The target is a DUF995 domain-containing protein from Eikenella, possibly a single domain of it.

Target sequence: MKKYFILLLLSVSLSTAAMPDINFSGNWSWASKPLWRSPENLYSFTLNLIQQGNTVSGEWAHIQSDNIIKAHGKVRGYIQHGRLTLEYCTENSGNLYKYKPCPQYEQFNGYYVLQSDGHLQEYIQNSTKPSVYHPSLNYNKQ

Starting nanobody, numbered sequentially along the chain: QVQLQESGGGLVQPGGSLRLSCAASGTDYTLRFMGWYRQAPGKERELVASINLLDVPIYAESVEGRFTISRDNVKNTLYLQMNSLKPEDTAMYYCRDFVTDSWGQGTQVTVSS

The two are predicted to dock like this:
Amino acid sequence: MKKYFILLLLSVSLSTAAMPDINFSGNWSWASKPLWRSPENLYSFTLNLIQQGNTVSGEWAHIQSDNIIKAHGKVRGYIQHGRLTLEYCTENSGNLYKYKPCPQYEQFNGYYVLQSDGHLQEYIQNSTKPSVYHPSLNYNKQ
Amino acid sequence: QVQLQESGGGLVQPGGSLRLSCAASGTDYTLRFMGWYRQAPGKERELVASINLLDVPIYAESVEGRFTISRDNVKNTLYLQMNSLKPEDTAMYYCRDFVTDSWGQGTQVTVSS
Repeated sequence: MKKYFILLLLSVSLSTAAMPDINFSGNWSWASKPLWRSPENLYSFTLNLIQQGNTVSGEWAHIQSDNIIKAHGKVRGYIQHGRLTLEYCTENSGNLYKYKPCPQYEQFNGYYVLQSDGHLQEYIQNSTKPSVYHPSLNYNKQ
Repeated sequence: QVQLQESGGGLVQPGGSLRLSCAASGTDYTLRFMGWYRQAPGKERELVASINLLDVPIYAESVEGRFTISRDNVKNTLYLQMNSLKPEDTAMYYCRDFVTDSWGQGTQVTVSS
């Protein structure tokens, strides 16, 4: 037993016994805290990911309750040292998009890690210190 | 903890324009999802506009075409350009960071003839 681990790596290893596989596949969702008198007025963001080897592909969606136009698009990325890096593009939204539309992807300056409790944790790059990252969205698996 | 401070509100005649700013402090990274809310007297606070990590905006129907949300990621400042203002736009306007659930103190916008 056991232990585990982490993420890291560790990993190498050599470990010949069953090492936990890192698997980013799934339907991942984050939602804002609702307003006290408007519990259905949620602002949520989802990532539907499919992992094949060290590559990841999928879709994102930005959902607003009650007559707010949704935005959505595609994601692609790769896994290195237990960290997922994604690129994003936007398609078929209800609002005009000023950023590059699919299939032109833009790099997200950050990465994602699977936490031991089953959540997907996003980290974003510091604006002036490129080797420093800060936790941001924390996604639940659906 | 992220702290947000709005500015740019004021009194304006119908048809006029205002530009609201929301300065973020207590952070040195780009906030992911931000938005503007407003609350008129006796009403619930409502979402006016939001912007995501790709700078894709979403607007309430009542303001689409008249308001523009944007941000300066270097200054960590969110903006709301409000054009063609109407008396029903009169409200206290609030900036929110959705991730930390942080709010500013608000800036008053009053549209009256």

All structures and binding outcomes here are computed predictions, not experimental measurements.

## Step 1: position 54

Changing the binder's leucine 54 to asparagine is predicted to be very harmful. In the parent, this CDR2 leucine rests against target Trp60 and Tyr88. The variant has no reliable placement, plausibly because a polar amide suits this aromatic surface poorly.

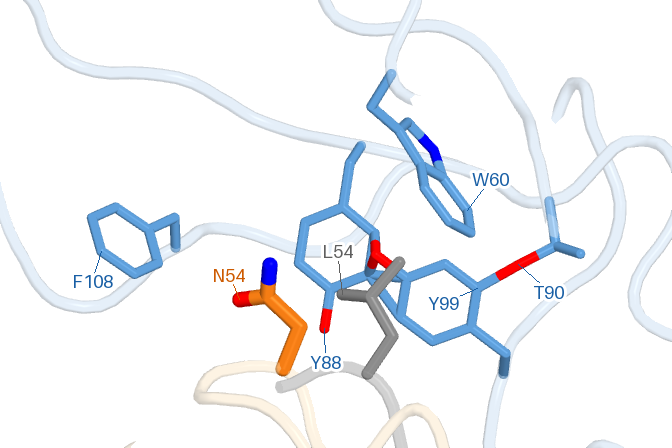
Leucine 54 to asparagine near Trp60 and Tyr88, with the old side chain gray, the new one orange and target residues blue. The close-ups each come from a single predicted structure, whose polar contacts are dashed; the description keeps to bonds found in a majority of the models.

## Step 2: positions 28 and 58

With aspartate 28 to histidine and isoleucine 58 to tryptophan, the design falls far behind in the prediction. The parent's Asp28, in CDR1, hydrogen-bonds to target Asn126, Ser127 and His134, while its Ile58, in CDR2, meets His62. No dependable complex emerges, and either change could be responsible.

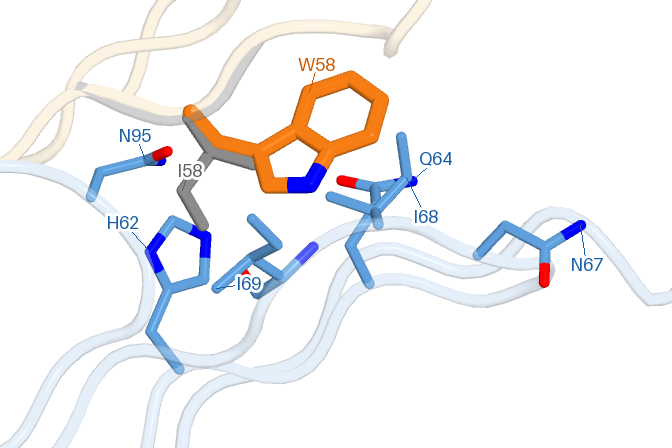
Isoleucine 58 to tryptophan, overlaid on the parent's pose near target His62 and Gln64.

## Step 3: positions 52 and 101

Asparagine 52 to serine, combined with aspartate 101 to tyrosine, makes the modelled interface deteriorate sharply. Binder Asn52 only grazes target Tyr43, Trp60 and His62, and Asp101, in CDR3, lies against Lys33. Losing a negative charge beside that lysine may matter, but the variant's placement is too uncertain to tell.

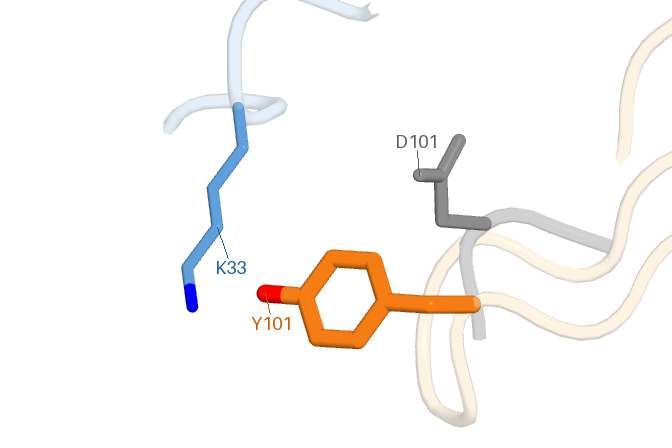
Aspartate 101 to tyrosine beside target Lys33.

## Step 4: positions 33 and 50

Phenylalanine 33 to isoleucine and serine 50 to arginine are together predicted to be very harmful. The parent's Phe33 nestles among target Trp30, Tyr43, Phe45 and Leu137, while its Ser50 skims Tyr43 and His62. Removing the ring or adding a long, charged neighbor could explain why no convincing complex forms.

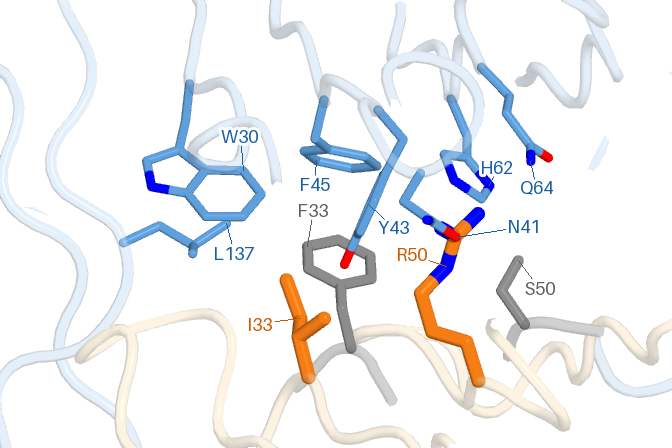
Phenylalanine 33 to isoleucine and serine 50 to arginine near target Trp30, Tyr43, Phe45 and His62.

## Step 5: positions 33 and 101

Pairing phenylalanine 33 to tryptophan with aspartate 101 to proline leaves the design far behind in the prediction. The pair enlarges the ring facing target Trp30 and Phe45 and removes the acid beside Lys33. Without a trustworthy pose, their effects cannot be separated.

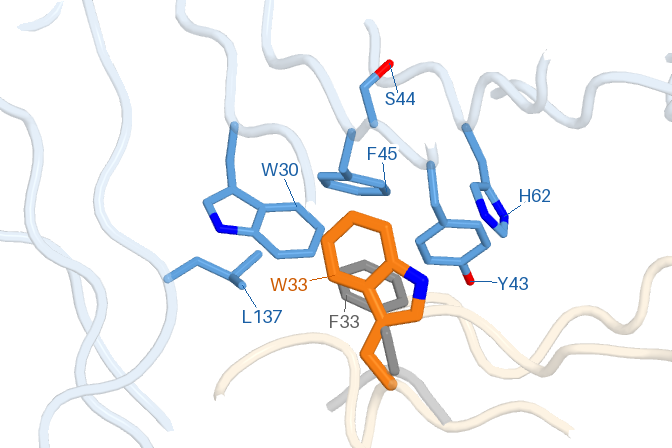
Phenylalanine 33 to tryptophan, overlaid on the parent's pose near target Trp30, Tyr43 and Phe45.

## Step 6: positions 51 and 101

After isoleucine 51 to valine and aspartate 101 to valine, the modelled interface deteriorates severely, with no settled orientation. Binder Ile51 hardly reaches target Tyr43, so suspicion again falls on losing the aspartate beside Lys33, although that change has always had a partner. The starting design remains the parent.

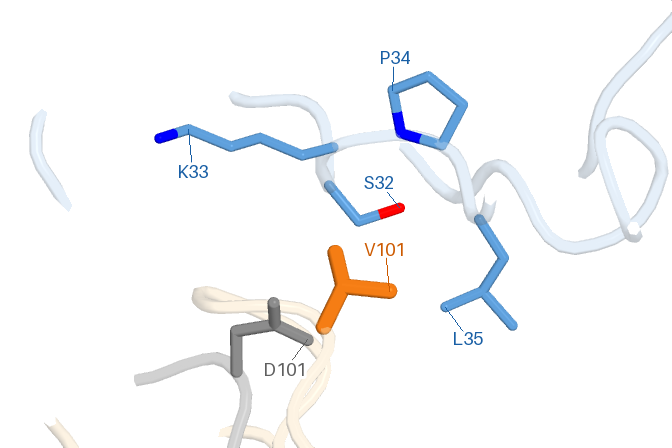
Aspartate 101 to valine near target Lys33 and Leu35.

## Step 7: positions 30 and 54

Threonine 30 to glutamate with leucine 54 to phenylalanine comes out ahead in the prediction. Where the threonine brushed target Ile124 and Ser127, the glutamate hydrogen-bonds to Asn126, Ser127 and, through backbone, His134. The phenylalanine keeps the leucine's partners, Trp60 and Tyr88, and adds Phe45, Val75 and Phe108, suggesting a fuller hydrophobic fit. The binder also shifts, and its Asp101 gains a salt bridge to target Lys33. Both changes carry forward.

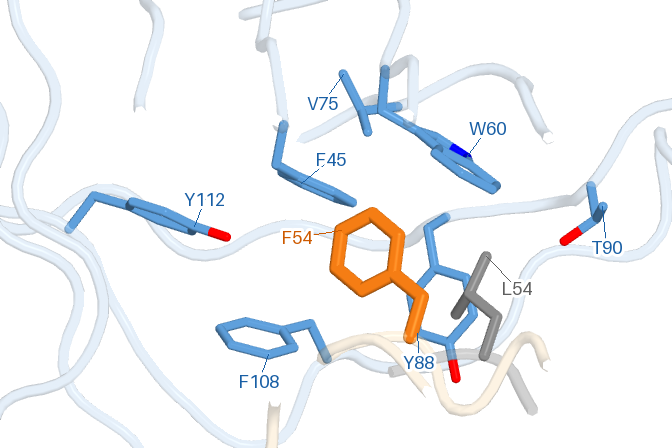
Leucine 54 to phenylalanine among target Phe45, Trp60, Val75, Tyr88 and Phe108.

## Step 8: position 30

Glutamate 30 to valine is predicted to be harmless, with no clear gain. The hydrogen bonds disappear, and the valine only skirts target Ile124 and Ser127. Those bonds therefore seem dispensable, which points indirectly to binder Phe54 as the source of the previous improvement. The parent keeps its glutamate.

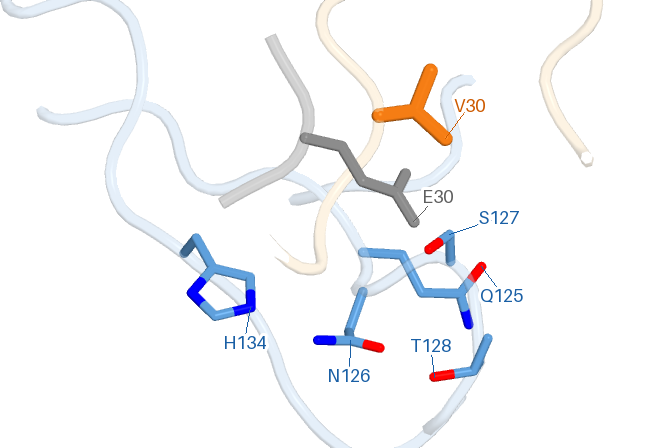
Glutamate 30 to valine near target Asn126, Ser127 and His134.

## Step 9: position 33

On its own, phenylalanine 33 to tryptophan comes out behind in the prediction. The tryptophan retains the current contacts with target Trp30, His62 and Leu137 and adds Phe45. However, binder Asn52 loses Phe45, and Glu30 loses its hydrogen bonds to Ser127. The larger ring may unsettle its neighbors, and phenylalanine stays.

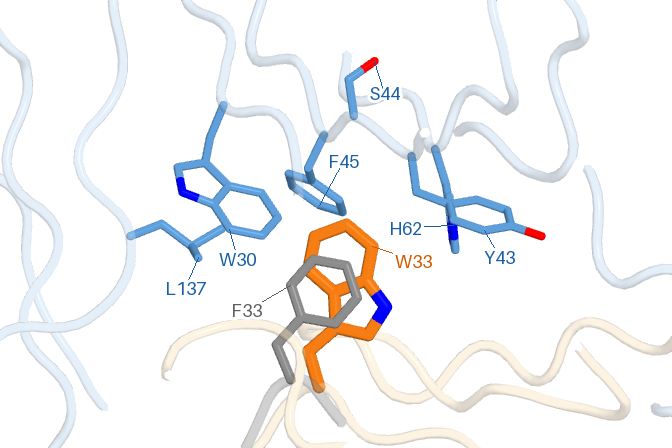
Phenylalanine 33 to tryptophan among target Trp30, Phe45, His62 and Leu137.

## Step 10: positions 50 and 99

The modelled interface deteriorates greatly with serine 50 to tyrosine and valine 99 to methionine. The parent's Ser50 lightly touches target His62, and its Val99 sits against Ser136. Both replacements are larger, so crowding is possible, but there is no reliable complex to confirm it.

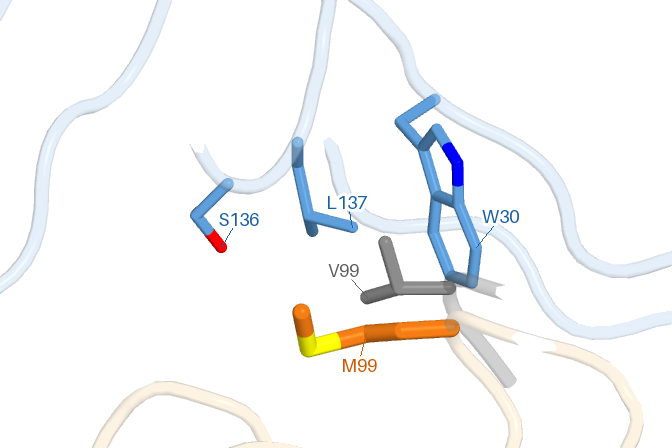
Valine 99 to methionine near target Ser136 and Leu137.

## Step 11: positions 31 and 53

Leucine 31 to isoleucine and leucine 53 to proline are jointly predicted to be helpful. Neither residue at binder position 31 makes a lasting target contact. At 53, proline keeps target Leu137 and trades Ile124 for Phe45. Its compact ring may suit this nonpolar patch and stiffen CDR2, though an indirect effect of Ile31 cannot be excluded. Both changes enter the parent.

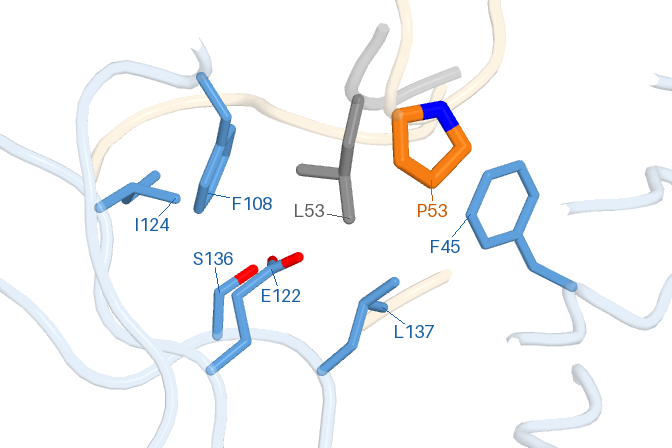
Leucine 53 to proline near target Phe45, Ile124 and Leu137.

## Step 12: position 52

Changing asparagine 52 to aspartate is predicted to be harmful. The aspartate preserves the hydrogen bond to target His62 but loses contact with Phe45, and the binder shifts, its Asp28 parting from His134. A charge is probably harder to bury here than a neutral amide, so the parent is unchanged.

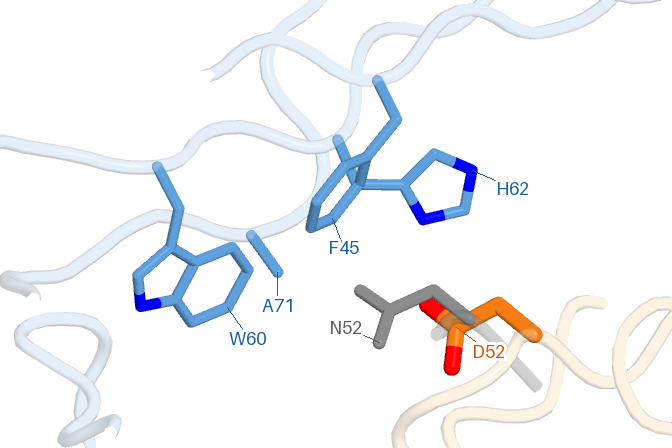
Asparagine 52 to aspartate near target Phe45 and His62.

## Step 13: position 57

Proline 57 to isoleucine finishes level with the parent in the prediction. The proline touches target Tyr99, whereas the isoleucine lies against Tyr97 and Lys98 and forms a backbone hydrogen bond with Tyr97. The exchange brings no evident benefit, and proline is retained.

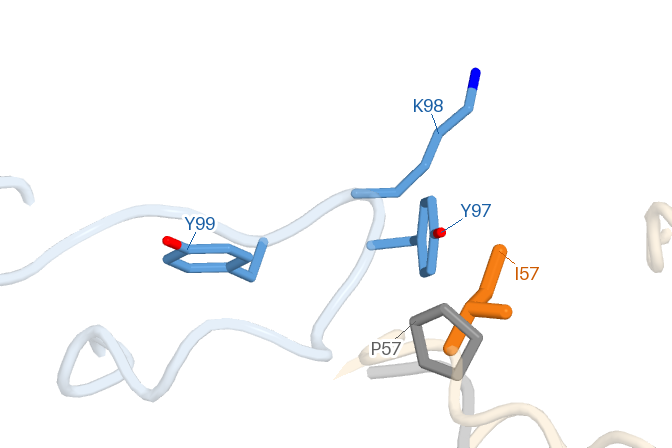
Proline 57 to isoleucine beside target Tyr97, Lys98 and Tyr99.

## Step 14: positions 28 and 99

Aspartate 28 to isoleucine plus valine 99 to proline leaves the modelled interface about as good as before. Binder position 28 swaps target His134, including a backbone hydrogen bond, for Asn126 and Val132. Proline, like the valine, rests on Leu137. Both sites appear to have some latitude, but neither change is kept.

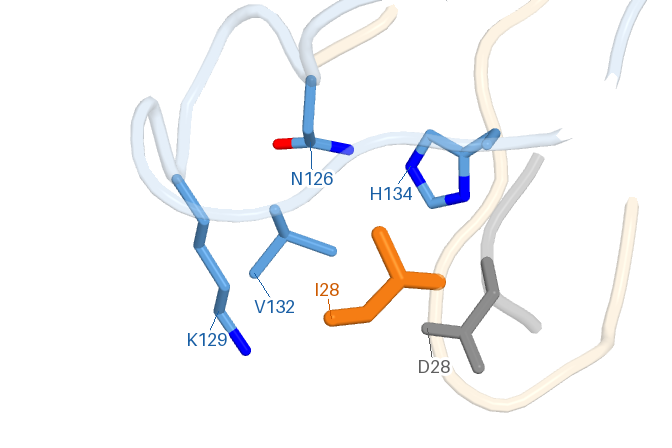
Aspartate 28 to isoleucine near target Asn126, Val132 and His134.

## Step 15: positions 54 and 55

With phenylalanine 54 to leucine and aspartate 55 to glycine, the design comes out behind in the prediction. Leucine still meets target Phe45, Trp60 and Tyr88 but misses Leu47 and Val75, which the parent's ring reaches. Glycine gives up the aspartate's hydrogen bond to Tyr88, although Leu54 gains a backbone one there. Either loss could contribute, and the parent stands.

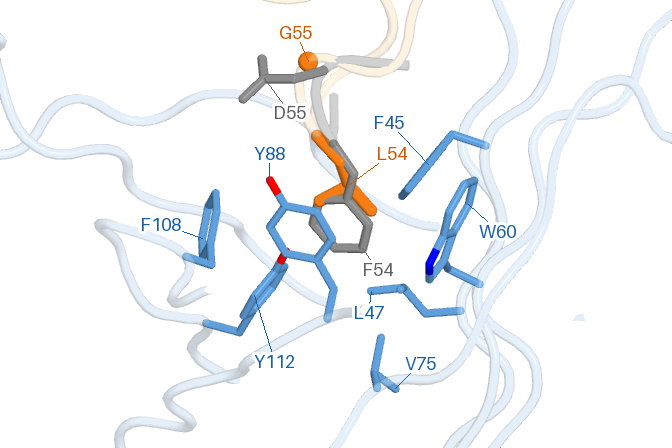
Phenylalanine 54 to leucine and aspartate 55 to glycine near target Leu47, Trp60, Val75 and Tyr88.

## Step 16: position 32

The modelled interface improves on changing arginine 32 to serine. The arginine lay against target Phe108 and Ile124 and formed a salt bridge with Glu122; the serine scarcely reaches Ile124 and Ser136. These local losses do not explain the gain. Removing bulk may let the binder settle, since its Asp28 gains a salt bridge to target Lys129, Phe33 regains Leu137, and Val99 regains Ser136. The change is kept.

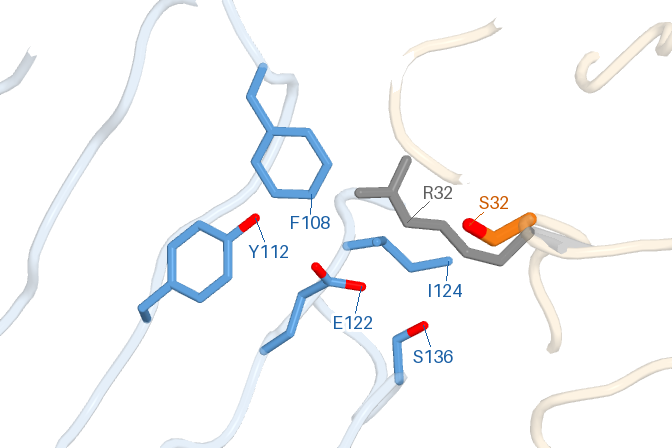
Arginine 32 to serine near target Phe108, Glu122, Ile124 and Ser136.

## The resulting design

The best design combines Glu30, Ile31, Ser32, Pro53 and Phe54. It comes out far ahead of the start in the prediction, with a confidently modelled interface.

Final sequence: QVQLQESGGGLVQPGGSLRLSCAASGTDYEISFMGWYRQAPGKERELVASINPFDVPIYAESVEGRFTISRDNVKNTLYLQMNSLKPEDTAMYYCRDFVTDSWGQGTQVTVSS

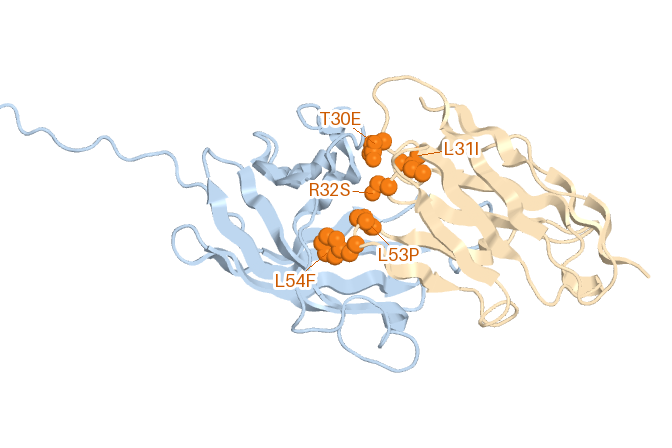
The final complex, with the target pale blue, the binder pale orange and side chains that differ from the start as orange spheres.

The predictions favor hydrophobic coverage of the target's aromatic strands. Binder position 54 does best with phenylalanine, which reaches target Phe45, Leu47, Trp60, Val75, Tyr88 and Phe108. Phenylalanine also suits position 33, against Trp30, Phe45, His62 and Leu137, with a compact Pro53 nearby. Binder Phe98 covers target Trp30 and Tyr43, and framework Tyr37 and Trp103 meet Leu35, although these were never varied.

Among polar residues, the predictions prefer a neutral asparagine at 52 facing target His62, and serine over arginine at 32. Binder Asp55, bonded to target Tyr88, and Asp101, paired with Lys33, seem worth keeping, though neither was changed alone. Positions 28, 30, 57 and 99 tolerate some substitution. The computed results argue against asparagine at 54, aspartate at 52, tryptophan at 33 and, more tentatively, bulky residues at 50.